# Shaping a minibinder for a Sphingomonas DUF4175 protein

Our target was a DUF4175 domain-containing protein from an unclassified Sphingomonas, possibly just one domain of it. The binder was an 80-residue helical miniprotein.

Target sequence: MRTMPFLLGWAISLWLPAIDVGMWSAMPMLSGWALLLNGYRALPAYQFGWLANFALFGVLAGLSFWGMGWRWLIGWSALLLLTTLQAFDLFLRPAFWAFKGAGPGFWLWTISNLGAAATGFMVAARRGKLPR

Starting binder: SPVDDFFFAIHQFGILSNLLYKTDPELAKLLEKYFGEEMSPEIAEIFLKAFKEAYATDDLEEKKAIIRKAVDEAEAVANQ

A model of the two together, with the target as the first chain:
């Protein structure tokens, strides 16, 4: 229930144009699907944004299932936050990525991830206060 | 496809840069300069060819020679 907006936003983002790498001579605008399927290839160059996709499902699982403890939920939320923010290296090194700009897929993905991470931290704080 | 070529190039850059920092740091810095800081469509094509050639061999010295040639070509383009 509380997870539906974040999951829906993330899923819609895959079908949207996400990043423009038009400085690369024959490169079209990359969709969220292209990034999900290929983004691991940027890991050796220290682009960790692709890992946020897995951290999101860790957070969503923690929000949906009562069995995940607050420490694990904080861990997933922190990973989601940090990997999502690290994806902004596109703006710090635009020539390296051939980056010209972000499309609606990137922004919807970012907002969905950050919303989920914030919710994960808040729920984890509440679980940490509750008696067994 | 152009999408596959882009991701291949980024992937090979990361692998080769890390490898070269261990064995020839000067070449690694030049690779990062022209691939990362001086990128243009012509330079991208130079490095895509070079990364495909380097991928085809397992010999480190051949890889270094291929990358050095690509850096020299990229430098010539960047300085025109």
């Amino acid at each position: 229930m509380r997870t539906m907006p974040f999951l829906l936003g993330w899923a819609i983002s895959l079908w949207l144009p996400a990043i423009d790498v038009g400085m690369w001579s024959a490169m079209p605008m990359l969709s969220g699907w292209a990034l999900l399927l290929n983004g691991y290839r940027a890991l050796p160059a220290y682009q960790f944004g692709w890992l946020a996709n897995f951290a999101l499902f860790g957070v969503l699982a923690g929000l949906s299932f009562w069995g995940m403890g607050w420490r694990w939920l904080i861990g997933w939320s922190a990973l989601l936050l940090l990997t999502t923010l690290q994806a902004f290296d596109l703006f710090l090194r635009p020539a390296f990525w051939a980056f010209k700009g972000a499309g609606p897929g990137f922004w919807l993905w970012t907002i969905s991830n950050l919303g989920a991470a914030a919710t994960g931290f808040m729920v984890a704080a509440r679980r940490g206060k509750l008696p067994r | 496809s152009p999408v596959d070529d882009f991701f291949f190039a980024i992937h090979q850059f990361g692998i080769l840069s890390n490898l070269l920092y261990k064995t020839d740091p000067e070449l690694a810095k030049l690779l990062e300069k022209y691939f990362g800081e001086e990128m243009s469509p012509e330079i991208a094509e130079i490095f895509l060819k070079a990364f495909k050639e380097a991928y085809a061999t397992d010999d480190l010295e051949e890889k270094k020679a291929i990358i050095r040639k690509a850096v020299d070509e990229a430098e010539a383009v960047a300085n025109q």

The site on the target was largely hydrophobic. It took in a loop bearing Val21, Met23, Trp24, Met27 and Leu30, a helix with Leu35, Asn38 and Arg41, the loop from Pro44 to Tyr46, and an aromatic patch at Phe96 and Trp97. The binder met it mainly with its first helix.

Every structure and outcome here is a computational prediction, and none comes from an assay. A script chose the edits, and each step was compared with the working design, the best one up to that point.

## F7I and G36T

The F7I and G36T variant was predicted to perform far worse than the starting design, and could not be placed reliably on the target. The binder's Phe7 had rested against the target's Leu30, Leu35, Asn38 and Arg41, while its Gly36 made a backbone hydrogen bond with the target's Phe96. Isoleucine and threonine both branch close to the backbone and sit less comfortably in helices, so either could have been responsible.

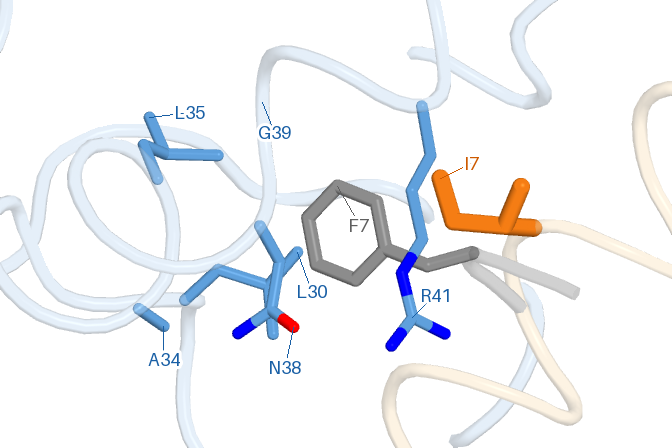
F7I near the target's Leu30, Leu35, Asn38 and Arg41, with the old side chain gray, the new one orange and target residues blue. Throughout, dashed lines are the polar contacts of just the one model drawn; the description keeps to bonds found in a majority of the models.

## D5M, F7M and F8E

After D5M, F7M and F8E, predicted affinity was much lower, with no dependable binding arrangement. The binder's Asp5 and Phe8 had only grazed the target's Trp24 and Arg41, respectively. That made Phe7 the natural suspect, since flexible methionine lacks its broad, flat face, but the edits were not separated.

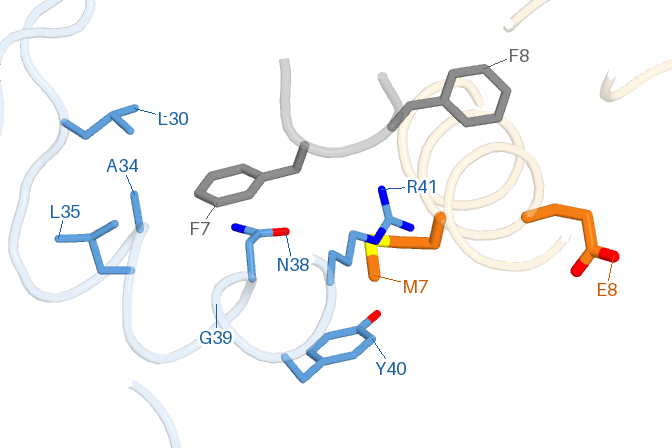
F7M and F8E, laid onto the earlier design's pose, near the target's Leu30, Asn38 and Arg41.

## F6E and F35V

Given F6E and F35V, the binder was expected to bind far worse, and its position became uncertain. Its Phe6 had nestled among the target's Val21, Trp24, Met27 and Leu30, and its Phe35 had touched Trp24 and Phe96. Burying a charge in such oily surroundings is usually costly, and valine has much less reach than phenylalanine.

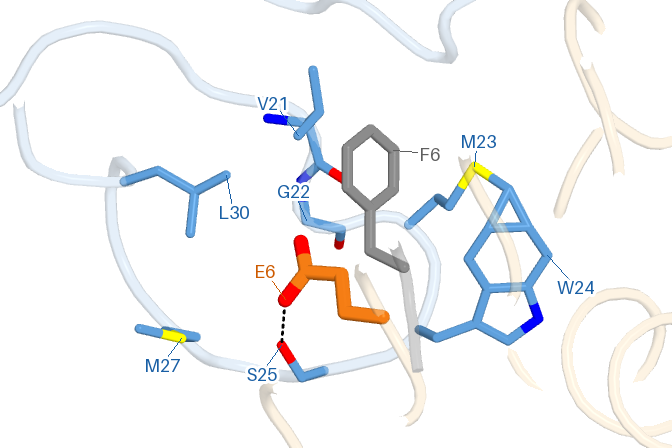
F6E beside the target's Val21, Trp24, Met27 and Leu30.

## P2D, G14F and F35M

P2D, G14F and F35M made a likely much poorer binder, again without a trustworthy pose. The binder's Pro2 had leaned on the target's Met27, and its Gly14 lay just within reach of Pro44 and Ala45. A ring at position 14 may have crowded that loop, though losing Pro2 or Phe35 could also have mattered.

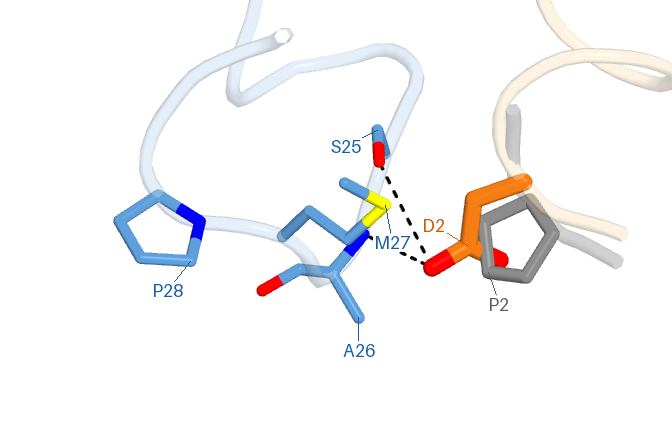
P2D beside the target's Ser25 to Pro28.

## V3E

With V3E, the modelled binder bound the target more readily. Binder position 3 touched the target's Leu30 both before and after, so the contacts did not explain the gain. Glutamate often stabilizes the start of a helix, which may have helped. V3E entered the working design.

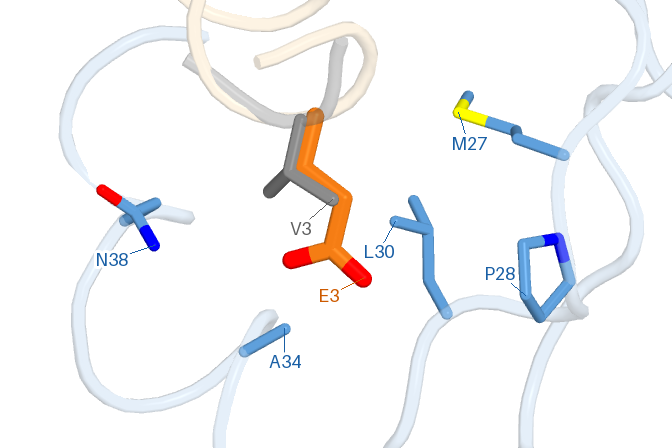
V3E near the target's Met27, Leu30 and Asn38.

## G36F and P41E

G36F and P41E were predicted to strengthen binding. The binder's new Phe36 gave up glycine's backbone hydrogen bond but lay against the target's Arg93 and Phe96, both good partners for an aromatic ring. Its Glu41 settled against the target's Met23, which proline had only brushed.

Elsewhere, the binder's Phe6 reached the target's Trp97 as Ile10 let go of it, Phe7 gained the target's Ala34, and Asp5 gained Trp24. Broader packing plausibly helped, and we kept both edits without knowing their separate shares.

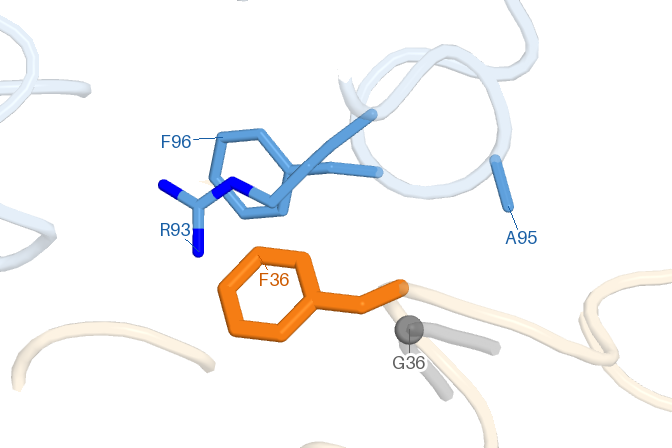
G36F beside the target's Arg93, Ala95 and Phe96.

## F7L and E41L

The F7L and E41L variant performed far worse than the working design in the prediction, and found no convincing placement. Leucine preserved the hydrophobic character of binder position 7, but may have been too small to span the target's Leu30, Ala34, Leu35 and Asn38. Replacing the binder's Glu41, next to Met23, offered another possible cause.

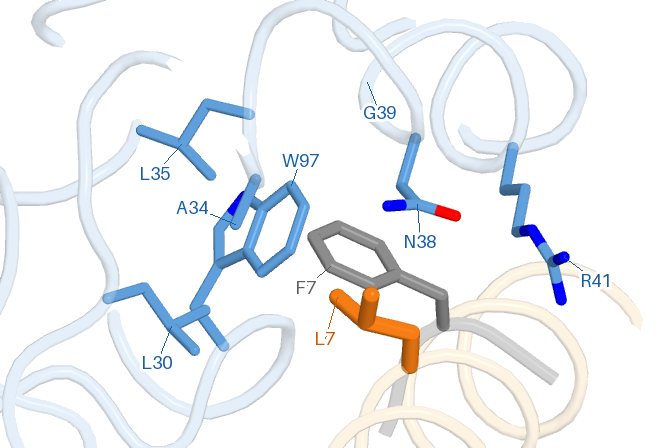
F7L among the target's Leu30, Ala34, Leu35 and Asn38.

## A44V

After A44V, computed affinity was lower. The binder's Ala44 had fitted against the target's Met23 and Trp24, whereas valine retained only Trp24. Along the binder's first helix, Phe6 lost the target's Trp97, Ile10 shifted from Phe96 to Trp97, and Phe13 lost Ala45. The extra bulk seemed to nudge the binder out of a snug fit.

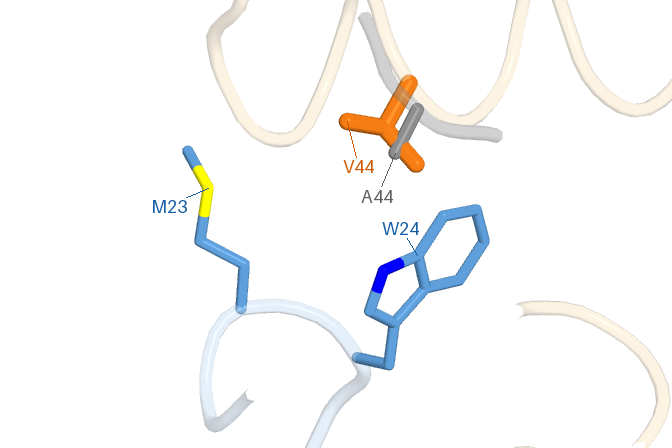
A44V against the target's Met23 and Trp24.

## F13N and L27G

With F13N and L27G, the binder was expected to bind worse. Its Phe13 had covered the target's Ala45 and Phe96, but the small, polar asparagine scarcely reached Phe96. The binder also lost Asn18's hydrogen bond to the target's Tyr46, Phe35's contact with Phe96, and Phe36's with Arg93. Its Leu27 had no lasting target contact, but glycine there could have loosened the second helix.

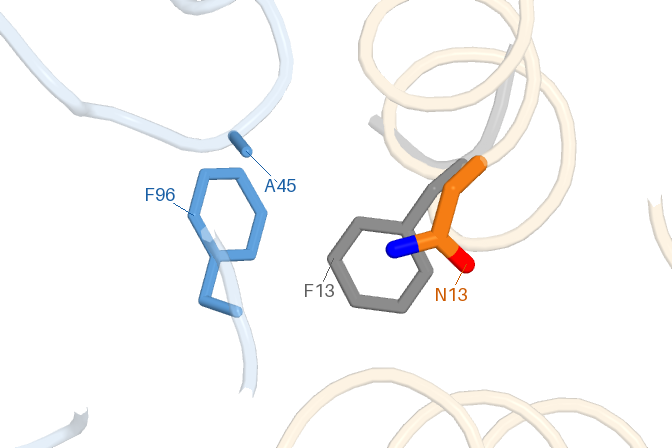
F13N beside the target's Ala45 and Phe96.

## F7L and A9L

F7L and A9L gave a likely far weaker binder whose pose could not be pinned down. The binder again lost the ring at position 7, and its Ala9, which had sat against the target's Trp24, grew considerably. One edit may have left a gap and the other caused a clash.

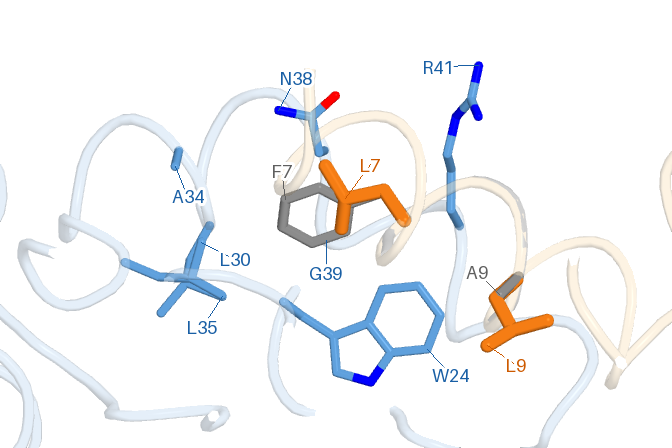
F7L and A9L, laid onto the earlier design's pose, near the target's Trp24, Leu30 and Leu35.

## F6P

Carrying F6P, the modelled binder bound much less readily. Its Phe6 had touched the target's Val21, Trp24, Leu30 and Trp97, while proline reached only Met27 and Leu30. The helix's contacts rearranged, with the binder's Glu3 leaving Leu30 and its Asp5 trading Trp24 for a salt bridge to the target's Arg41. That bridge apparently could not offset the missing ring and proline's tendency to disrupt helices.

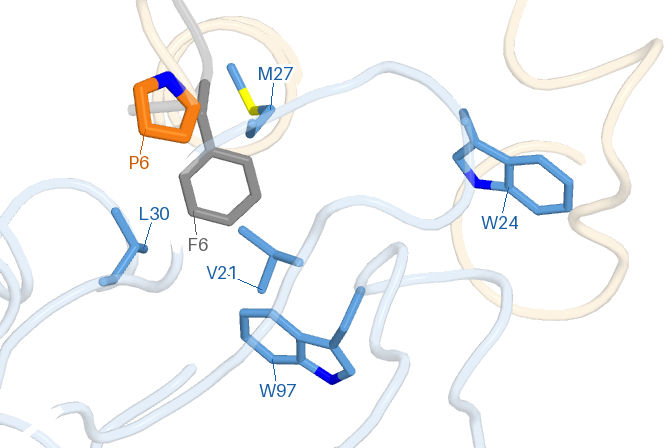
F6P among the target's Val21, Trp24, Met27, Leu30 and Trp97.

## F7V and L48M

F7V and L48M were predicted to weaken binding sharply, leaving no reliable pose. The binder's Leu48 had rested on the target's Trp24, and methionine was a fairly mild substitute. Valine at position 7 looked the likelier cause, since every variant lacking Phe7 had fared this way, although always alongside other edits.

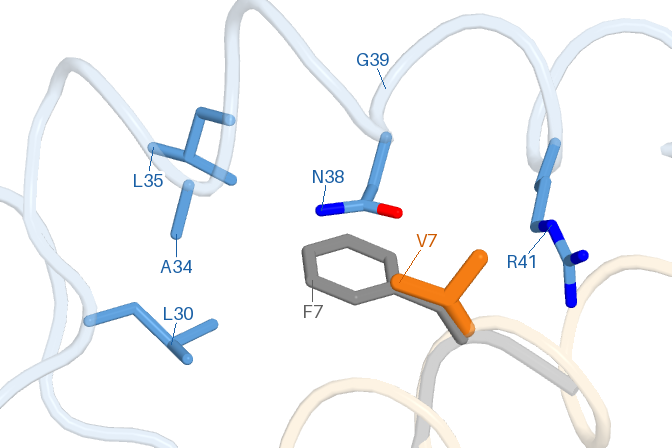
F7V, laid onto the earlier design's pose, near the target's Leu30, Ala34, Leu35 and Asn38.

## F6W

The F6W variant was predicted to perform far worse than the working design. Yet tryptophan kept the target's Val21, Trp24, Leu30 and Trp97 as partners, and added a hydrogen bond to Trp97's backbone. The binder's Ile10 moved from Phe96 to Trp97, and its Ala44 lost Met23. The larger ring may have strained the fit, but these modest shifts did not explain so large a drop.

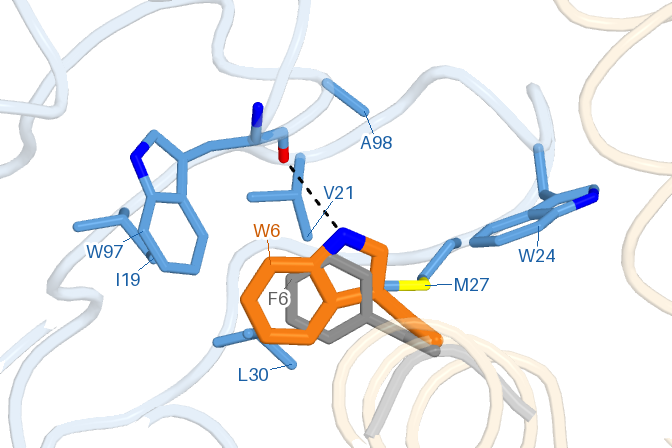
F6W among the target's Val21, Trp24, Leu30 and Trp97.

## F13Y, K22I and E38K

After F13Y, K22I and E38K, predicted affinity was higher. The binder's Tyr13 kept an aromatic ring on the target's Ala45 and Phe96. Its position 22 stayed clear of the target, and its position 38 still only skimmed Ala95.

The differences appeared elsewhere. The binder's Met39 gained the target's Trp24 and Ala98, and its Glu41 formed a backbone hydrogen bond with Met23, while Asp5 lost Trp24 and Ala44 lost Met23. The binder's loop around Met39 may have seated better, but no single edit could be credited. All three were carried forward.

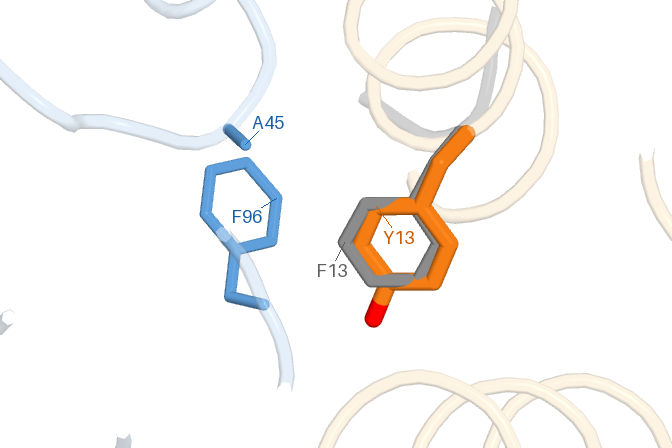
F13Y against the target's Ala45 and Phe96.

## P2Q and M39Y

Given P2Q and M39Y, the binder was expected to bind less well. Its Met39 had bridged the target's Trp24, Ala95 and Ala98, whereas tyrosine turned toward Gly22 and Met23, hydrogen bonding to Gly22's backbone. The binder's Gln2 bonded to the backbone of Met27, which proline had hardly touched.

Meanwhile, the binder's Phe6 exchanged Trp97 for Met27, Ala9 lost Trp24, and Ile10 lost Phe96. The new hydrogen bonds seemed a poor trade for packing against the target's aromatic residues.

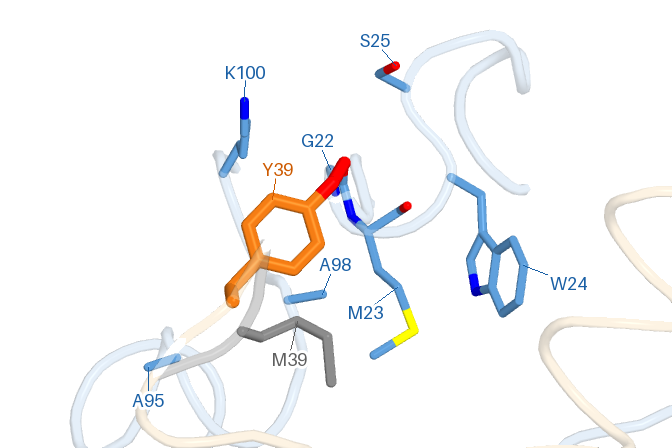
M39Y near the target's Gly22, Met23, Trp24, Ala95 and Ala98.

## F6I and F8Y

F6I and F8Y made a likely poorer binder. The binder's Ile6 held the target's Val21 and Trp24 and picked up Met27, but missed Leu30 and Trp97. Its position 8 remained at the fringe of Arg41. The binder's Ile15 also lost Pro44, Met39 lost Ala98, and Glu41 lost its bond to Met23. Isoleucine's shorter reach was the more plausible cause.

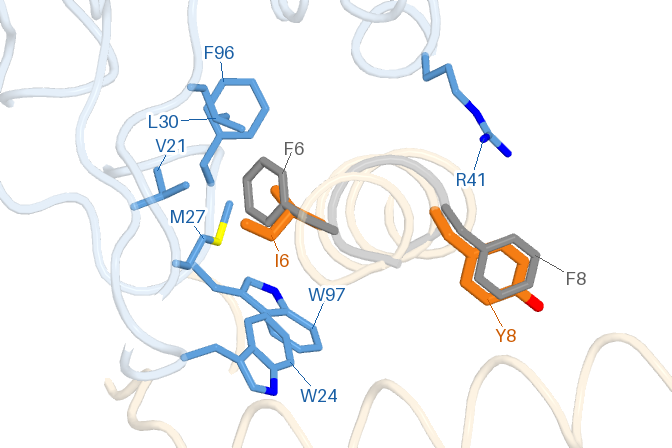
F6I and F8Y near the target's Val21, Trp24, Leu30, Arg41 and Trp97.

## F36L and E37D

With F36L and E37D, the modelled binder bound about as before. Its Leu36 kept the target's Phe96 but not Arg93, its position 37 stayed marginal to Ala95, and its Ile10 regained Trp97. A ring at position 36 therefore seemed dispensable in this setting. The working design stayed unchanged.

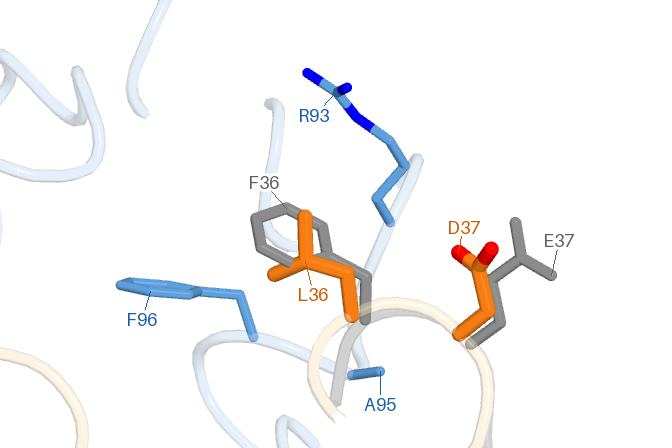
F36L and E37D beside the target's Arg93, Ala95 and Phe96.

## What this target wants

The best design combined V3E, F13Y, K22I, G36F, E38K and P41E. It was predicted to bind far better than the start, with a confidently modelled interface.

Final binder: SPEDDFFFAIHQYGILSNLLYITDPELAKLLEKYFFEKMSEEIAEIFLKAFKEAYATDDLEEKKAIIRKAVDEAEAVANQ

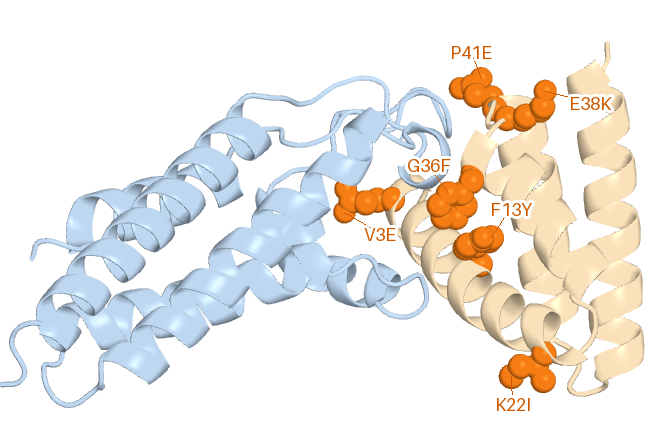
The whole final complex, with the target pale blue, the binder pale orange and side chains that differ from the start as orange spheres.

The predictions favored phenylalanine at binder position 6, between the target's Val21, Trp24, Leu30 and Trp97, where smaller and larger residues alike fared worse. They also favored Phe7 along the target's Leu30 to Asn38, though it was never edited alone. Around the target's Phe96, they favored an aromatic residue at binder position 13, retention of Phe35, and phenylalanine or leucine at 36.

Against the target's Trp24, the preferred binder had a small alanine at 44, probably also at 9, and flexible methionine at 39. Glutamate was favored at binder position 3 and accompanied a gain at 41. The binder's Ile10, His11, Ile15 and Asn18 completed the interface along the target's Arg41 to Tyr46, but were never varied.

The changes to avoid, by these predictions, were proline or charge at binder position 6, extra bulk beside the target's Trp24, and trading well-fitted hydrophobic contacts for a new hydrogen bond or salt bridge.